Designing an antibody Fv against a putative acetyltransferase from Bacteroidota

The binder covers a patch of loops and strands on this putative acetyltransferase, where tryptophan, phenylalanine and aliphatic side chains lie among histidines and charged residues.

Target sequence: MQGVIIQACTQIGKHCIVNTGASIDHECVIGDFVHISPKVTLCGNIHVGEGTWIGAGTVVIPGVKIGRWSIIGAGSVVDKDIPDGVLALGNRCRIIKSLE

Starting Fv: VH: QVQLQESGPGLVKPSETLSLTCTVSGGSISIGPYFWGWIRQPPGKGLEWIGSILYGAMTFYNPSLKSRVTISVDTSKNQFSLKMNSMTAADTAVYYCAREKIIYDKSGNKKLILYIDYWGQGTLVTVSS VL: QSALTQPPSVSGAPGQRVAISCTGSSANIGEYSSVHWYQQLPRTAPKLLIYGNNKRPSGVPDRFSGSQSGTSASLVITGLQPEDEADYFCQSTDYSKRQRVFGTGTKVTVL

Predicted starting complex, target first:
């Protein structure tokens, strides 16, 4: 993907899409089947669980853990951990619905 | 009960842009975790996914069509739309709008399940000069 | 170009059992991707028949059942009825490409 920046000590799982202009900082751990949409910024020490989809232009604050199989809405600012299986969005990002 | 109804022109000239609208009743496009999608079926042939939008989150397109397709939402009218540029005779088909339900299945392998739970009635679009 | 493979047609007499196969690859049928089935009666829109490999929505008779094993899925119709004459499509998602993929379709003929 053009314009993608991935910093040192970051681990990215299998079958991920890291899309145009995304920036993944140091020491992130990205699970399998994660979709990182265009211009997403993952600040340092971010964990993203397998299967999670992160919408375009989202910024994730350092140290946040995002669960598995969740959907993060476009343009979100994620400043707290996100559990598995939810739709969350906004600035500041909040859980909108359980996907269960 | 949710209902989907396609509207738009039945005839499009070659090289022109198709514009279709799907009106959703019995539910809100901005509420709930649903993708809203377009699928087409050439006469006598199979189904082809065009693209799907989750309002406020993301849009996915069929890679073979991506360069000429745009899907958008108008929440004030509870509608979503398809624009497809550069139409050719090969684009003649019945066009369906659809709702895709998203379920996180905690049992078994803990995965997302995405399936179409409601289809529109379909509208035939013919590309002819 | 990605399509799930189905037989073009199957047939059976009323009361009999028919099975429709749906074959894909590890990218679109397997651990992370469930198979769904749609029934398309003549001159109508498709309608959900089976989702999540084997789940029936309300209103679908229990003579319809689905299963998935490996990179293949199957729809079984027992007690075949004249009204089951239709086209049947499987569908899954290629999770590496986030692409919805339909099967080639199977016409069920009731003899």
């Amino acid at each position: 993907m053009q314009g993608v920046i991935i910093q040192a000590c970051t681990q990215i799982g299998k079958h991920c899409i890291v899309n145009t202009g995304a920036s993944i900082d140091h020491e992130c751990v990205i699970g399998d089947f994660v979709h990182i949409s265009p211009k997403v910024t993952l600040c340092g020490n971010i964990h993203v669980g397998e299967g999670t989809w992160i919408g375009a232009g989202t910024v994730v604050i350092p140290g946040v853990k995002i669960g598995r199989w969740s959907i993060i809405g476009a343009g979100s600012v994620v400043d707290k951990d996100i559990p598995d299986g939810v739709l969350a969005l906004g600035n500041r990002c909040r859980i909108i619905k359980s996907l269960e | 009960q949710v209902q989907l109804q396609e509207s738009g022109p039945g005839l499009v000239k070659p090289s022109e842009t198709l514009s279709l609208t799907c009106t959703v009743s019995g539910g809100s496009i901005s509420i709930g975790p649903y993708f809203w999608g377009w699928i087409r079926q050439p006469p006598g042939k199979g189904l082809e996914w065009i693209g799907s939008i989750l309002y406020g989150a993301m849009t996915f397109y069929n890679p073979s069509l991506k360069s000429r397709v745009t899907i958008s939402v108008d929440t004030s009218k509870n509608q979503f739309s398809l624009k497809m540029n550069s139409m050719t005779a090969a684009d003649t088909a019945v066009y369906y709008c659809a709702r895709e339900k998203i379920i996180y299945d905690k049992s078994g392998n803990k995965k997302l399940i995405l399936y179409i739970d409601y289809w529109g009635q379909g509208t035939l679009v013919t590309v002819s000069s | 170009q990605s399509a799930l493979t189905q037989p073009p047609s199957v047939s059976g007499a009323p009361g009999q059992r028919v099975a429709i196969s749906c074959t894909g690859s590890s990218a679109n049928i397997g651990e992370y991707s469930s198979v769904h089935w749609y029934q398309q009666l003549p001159r109508t829109a498709p309608k959900l028949l089976i989702y999540g490999n084997n789940k029936r929505p309300s209103g679908v008779p229990d003579r319809f059942s689905g299963s998935q094993s490996g990179t293949s899925a199957s729809l079984v119709i027992t007690g075949l009825q004249p009204e089951d004459e239709a086209d049947y499509f499987c569908q899954s998602t290629d999770y590496s490409k986030r692409q919805r993929v339909f099967g080639t379709g199977t016409k069920v003929t009731v003899l």

Every structure and binding outcome here comes from computation, not measurement. Binder residues carry H: for the heavy chain or L: for the light chain, and target residues have no prefix. Numbering runs sequentially along each chain. Each step alters the baseline, the best design so far.

1. Is it true that H:A57R/H:Y104K/L:Y95R is predicted to bind more poorly than the starting design? Yes, far more poorly, so the start remains the baseline. Originally, H:A57 in CDR-H2 grazes the surface around I71, H:Y104 in CDR-H3 lies against W69 and L99, and L:Y95 in CDR-L3 meets F33, W53 and W69. The variant cannot be placed reliably. Positive charges probably suit these largely nonpolar sites badly, but no single change can be blamed.

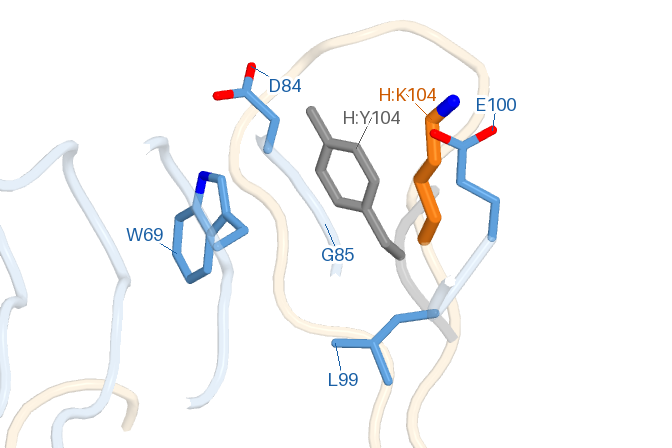
H:Y104K is overlaid on the earlier pose near W69, D84, G85, L99 and E100, with the old side chain gray, the new one orange and target residues blue. Each close-up shows one of several predicted models, with close polar atoms joined by dashes; the text counts only contacts that most of the models share.

2. Is predicted binding preserved in H:I116F/L:Y95F/L:K97E? Preserved and improved, and this becomes the baseline. Without its hydroxyl, L:F95 keeps W53 and W69 but leaves F33 in this model. Neither H:116 in CDR-H3 nor L:97 in CDR-L3 steadily touches the target before or after. Elsewhere, H:L112 reaches L99, and H:K110 no longer sits near the like-charged R68. Reduced repulsion may help, though the credit cannot be divided among the changes.

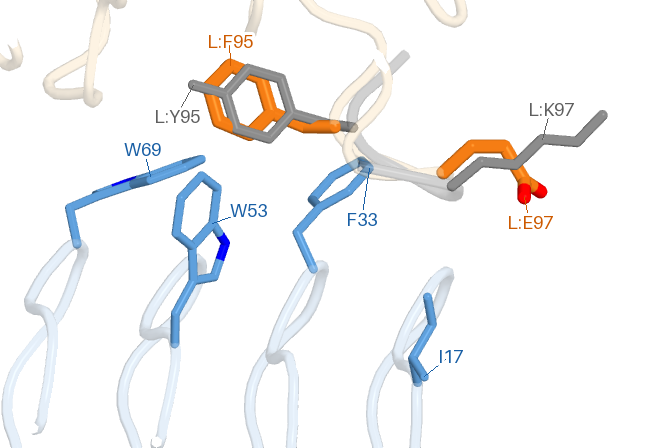
L:Y95F and L:K97E are shown with target I17, F33, W53 and W69.

3. Does predicted binding go up, go down or stay flat after H:G56S? Down, so glycine stays. This CDR-H2 position keeps its backbone hydrogen bond with A74, and H:A57 gains one, while H:L112 loses L99. The serine hydroxyl finds no partner, which may be a cost, but the contacts do not clearly explain the decline.

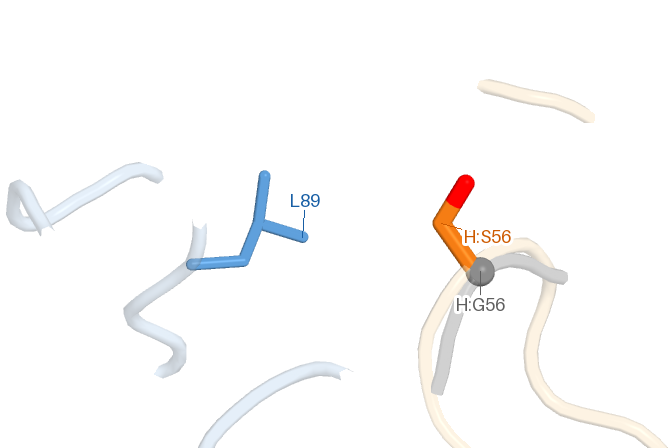
H:G56S is shown with target L89.

4. Is H:K111R expected to bind worse? No, better, and it joins the baseline. The CDR-H3 lysine rests against W69. Arginine keeps that contact and adds a salt bridge to E50, although H:L112 loses L99. Its broad, flat guanidinium group plausibly suits a site offering both an aromatic ring and a carboxylate.

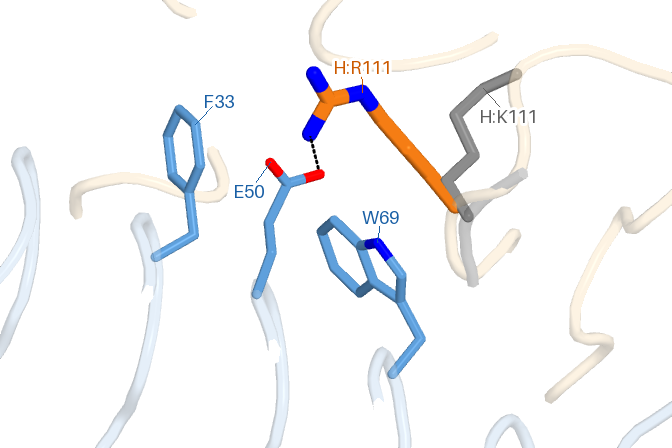
H:K111R is shown with target F33, E50 and W69.

5. Would a colleague be justified in expecting poorer binding from H:G32L? Yes, the prediction is worse, and the change is dropped. The CDR-H1 glycine only brushes L87, whereas leucine settles against it. However, the backbone bond to A74 passes from H:G56 to H:A57, and H:I102 loses L99. The new contact may come at the price of shifting neighboring loops.

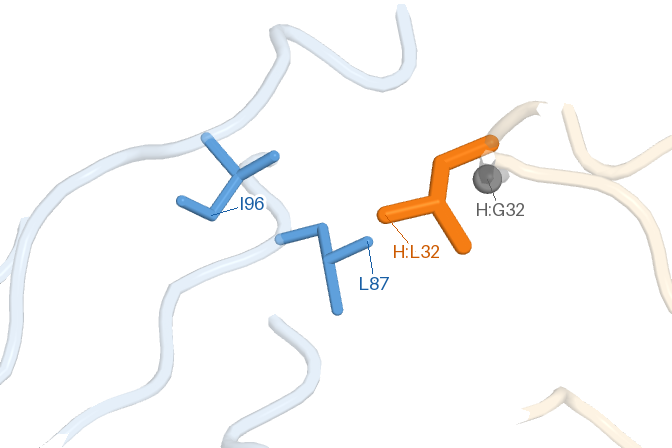
H:G32L is shown with target L87 and I96.

6. Does H:Y104L preserve modelled binding? No, it is reduced, so tyrosine stays. Leucine retains W69, L99, E100 and the backbone hydrogen bond with L99, but misses G85. H:L112 also replaces H:I102 against L99. The longer, flatter tyrosine seems to fill this site more completely.

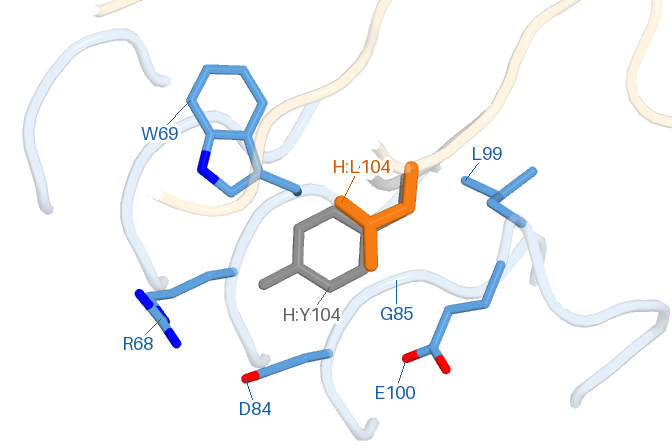
H:Y104L is shown with target R68, W69, D84, G85, L99 and E100.

7. Up, down or flat: where does computed binding go after L:F95K? Far down, and the baseline stands. In the baseline, phenylalanine touches F33, W53 and W69, while lysine meets H15 and F33 and leaves the tryptophans. L:S96 also loses H15, and L:R98 loses hydrogen bonds to the backbone of H15 and V34. A flexible, charged chain appears to be a poor substitute for a ring in this aromatic cluster.

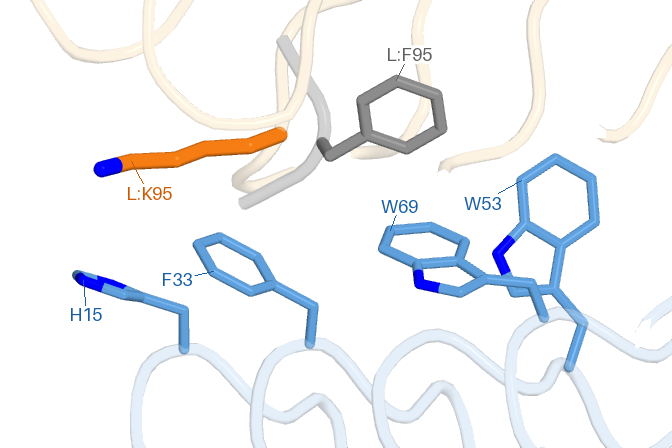
L:F95K is shown with target H15, F33, W53 and W69.

8. Is L:Y32F predicted to bind worse? No, about equally, and the baseline keeps tyrosine. Either ring at this CDR-L1 position lies against F33, suggesting that the hydroxyl contributes little here.

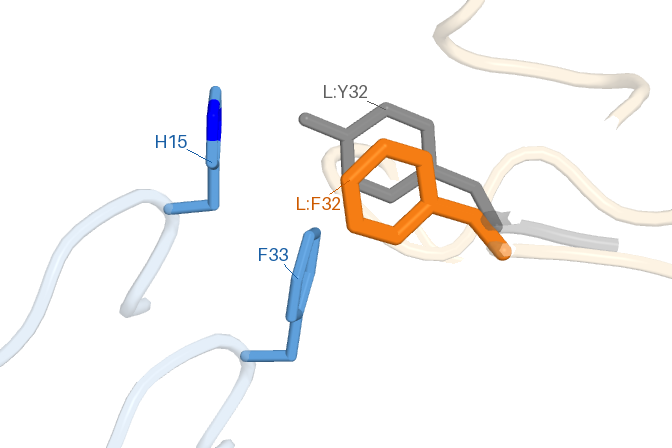
L:Y32F is shown with target H15 and F33.

9. Is it true that H:G56V weakens predicted binding? No, it is comparable, and glycine remains. Valine holds the backbone bond with A74 and adds nonpolar contact with L89, for no net gain. There is evidently room for a side chain, so serine's setback in step 3 more likely reflects polarity than size.

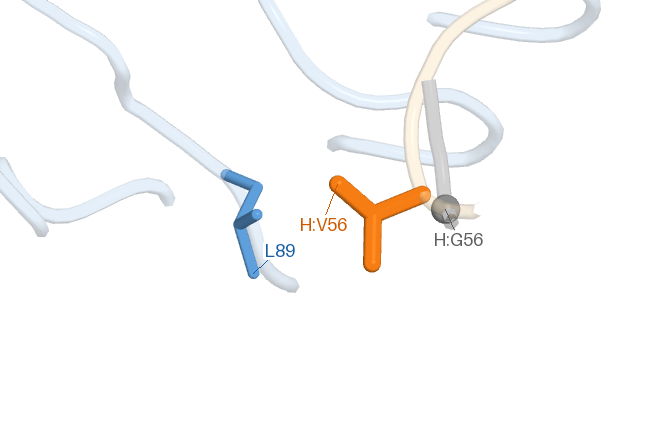
H:G56V is shown with target L89.

10. Is computed binding preserved in L:S96W? No, it is greatly reduced, and the change is discarded. The CDR-L3 serine touches H15. Tryptophan reaches F33 as well, but L:R98 loses I17. The bulky ring may crowd the loop, although these modest contact differences do not account for so large a fall.

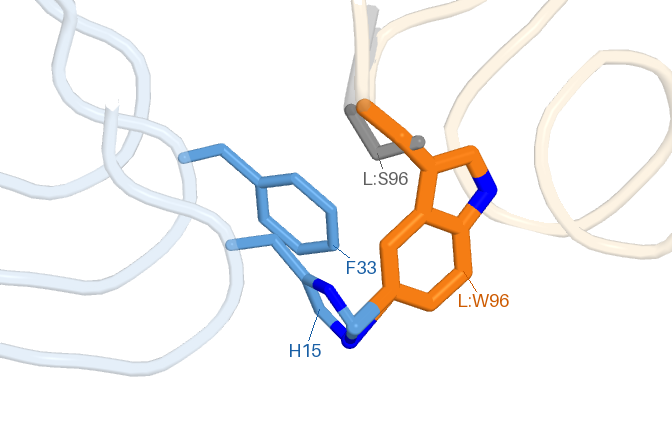
L:S96W is shown with target H15 and F33.

11. Does predicted binding rise, fall or hold after L:R98P? It rises, and proline enters the baseline. The CDR-L3 arginine hydrogen-bonds to the backbone of H15, F33 and V34 and lies against I17, H35 and W53. Proline keeps only W53, while H:M58 gains I71 and H:L112 gains W53. A stiffer loop, closer nonpolar packing and less charge to bury may together outweigh the lost bonds.

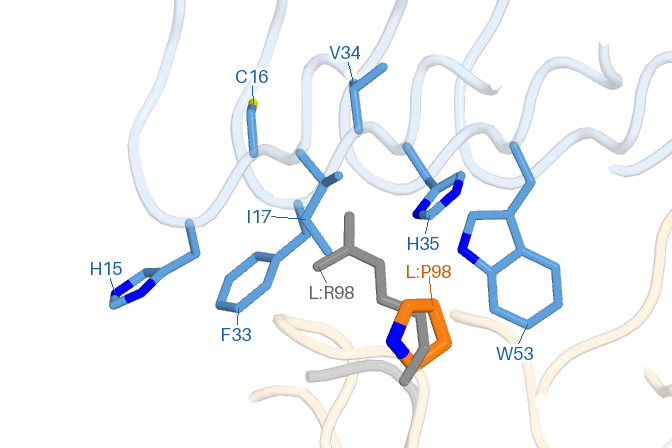
L:R98P is shown with target H15, I17, F33, V34, H35 and W53.

12. Is H:L54F/L:Y32H/L:P98G expected to bind worse? Yes, far worse, and none of it is kept. In CDR-H2, H:F54 retains I71 and adds L87. L:H32 keeps F33 and hydrogen-bonds to E50, but lacks tyrosine's contact with W69. L:G98 scarcely reaches W53. Elsewhere, H:M58 loses I71, H:L112 loses W53 and L:S96 loses F33. Poorer coverage of the tryptophans is a plausible cause, though no change is isolated.

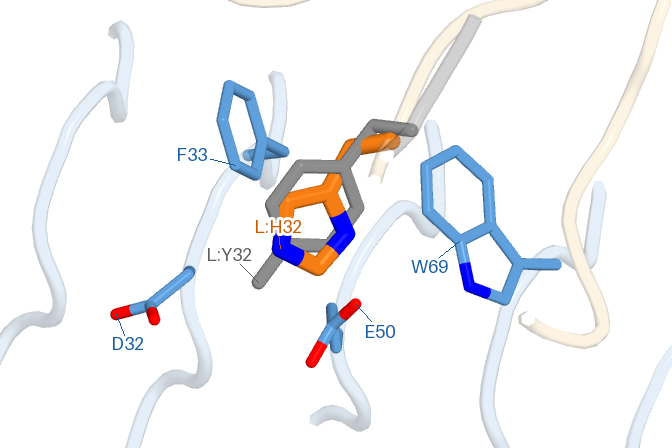
L:Y32H is shown with target D32, F33, E50 and W69.

13. Is a colleague's expectation of poorer binding borne out for H:F35Y/H:F60L/H:Y104F? Yes, the prediction is far worse, and the baseline stands. H:Y35 in CDR-H1 still meets W53, H:L60 in CDR-H2 keeps W53 but loses H35, and H:F104 reproduces tyrosine's contacts. H:M58 and H:I102 leave I71, and H:L112 leaves W53. H:R111 regains an E50 salt bridge absent from the baseline, but approaches the positive R68. Packing seems to loosen broadly, and the responsible change is unknown.

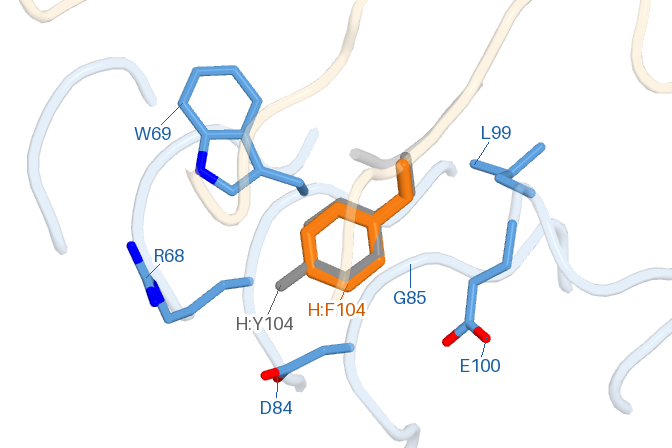
H:Y104F is shown with target R68, W69, D84, G85, L99 and E100.

14. Is modelled binding up, down or flat after L:F95V? Sharply down, so phenylalanine stays. Valine retains F33 and W69 but not W53, while L:E97 gains I17 and L:Y32 loses E50. Lysine also gives up W53 in step 7, which suggests that this position needs a ring's reach as well as nonpolar character.

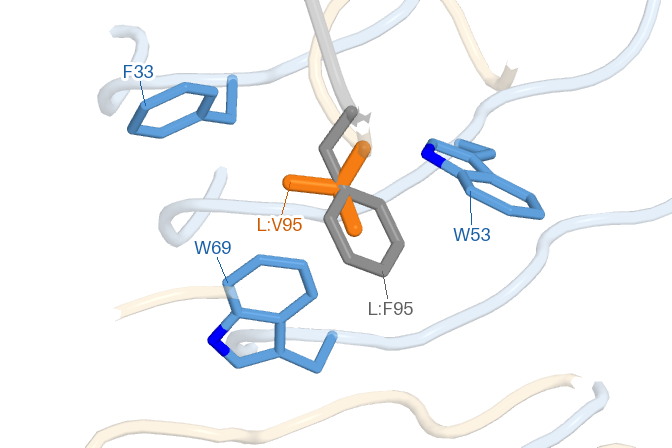
L:F95V is shown with target F33, W53 and W69.

15. Does L:N28S come out as a weaker binder in the prediction? No, it is about equal, and it is not carried forward. Neither asparagine nor serine at this CDR-L1 position makes lasting contact with the target, consistent with a neutral swap.

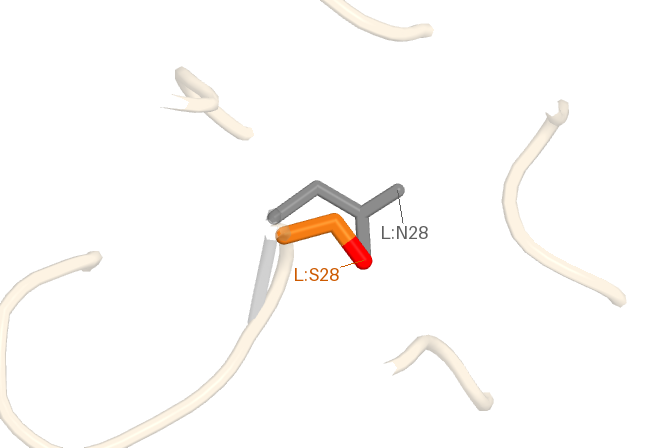
L:N28S is shown, with no target residue close enough to draw.

16. Is L:E31P expected to bind worse? No, about equally, and the baseline is unchanged. This CDR-L1 position has no stable target contact with either residue. Its neighbor L:Y32 loses W69, apparently at little cost.

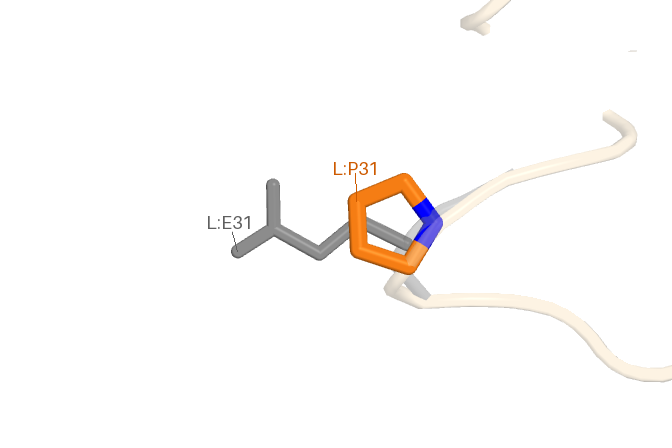
L:E31P is shown, with no target residue close enough to draw.

17. Is it true that H:F35V is predicted to bind more poorly? Yes, far more poorly, so phenylalanine is retained. Its ring rests on W53, whereas valine has no persistent target contact. H:F60 loses H35, H:M58 moves from I71 to I54, and H:A57 gains a backbone bond with A74. The ring probably both covers W53 and supports the neighboring CDR-H2 side chains.

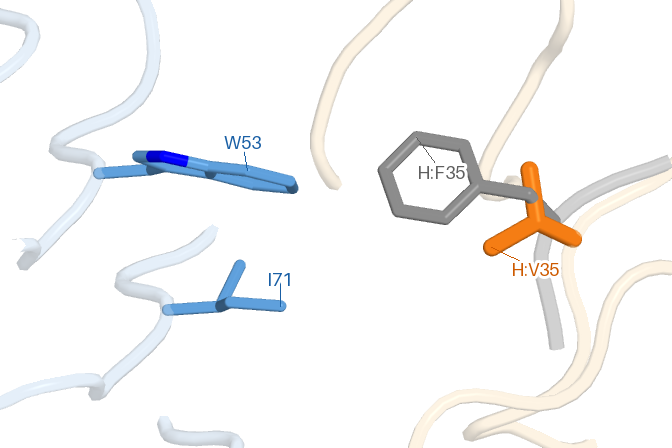
H:F35V is shown with target W53 and I71.

The best design overall is the baseline from step 11, carrying H:K111R/H:I116F/L:Y95F/L:K97E/L:R98P. It is predicted to bind far better than the start, and its interface is modelled with confidence.

Final Fv: VH: QVQLQESGPGLVKPSETLSLTCTVSGGSISIGPYFWGWIRQPPGKGLEWIGSILYGAMTFYNPSLKSRVTISVDTSKNQFSLKMNSMTAADTAVYYCAREKIIYDKSGNKRLILYFDYWGQGTLVTVSS VL: QSALTQPPSVSGAPGQRVAISCTGSSANIGEYSSVHWYQQLPRTAPKLLIYGNNKRPSGVPDRFSGSQSGTSASLVITGLQPEDEADYFCQSTDFSEPQRVFGTGTKVTVL

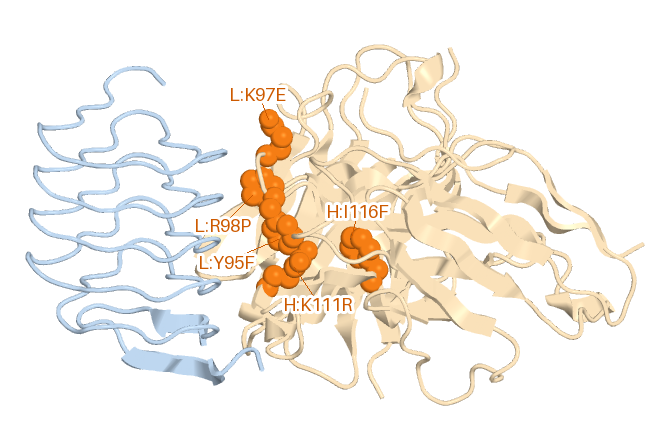
The final complex is shown with the target pale blue, the binder pale orange and side chains that differ from the start as orange spheres.

The predictions favor a binder that covers the target's F33, W53, W69 and I71 with aromatic and other nonpolar side chains. The clearest preferences are for rings: phenylalanine at L:95 in the aromatic cluster, phenylalanine at H:35 against W53, and tyrosine at H:104 beside W69, G85 and L99. Proline is favored over arginine at L:98. Arginine is favored over lysine at H:111 beside W69, although its salt bridge to E50 is absent from the final model.

Around these positions, H:L54, H:M58, H:F60, H:I102, H:L112, H:L114 and L:Y32 extend the packing. Backbone bonds from H:G56 to A74 and H:Y104 to L99, with a salt bridge from H:K106 to E100, add polar contacts.

The predictions disfavor replacing the key rings with charged or smaller aliphatic residues, and they disfavor tryptophan at L:96, leucine at H:32 and serine at H:56. An added contact alone is a poor guide on this surface, because the designs that score best also keep the surrounding nonpolar packing largely intact.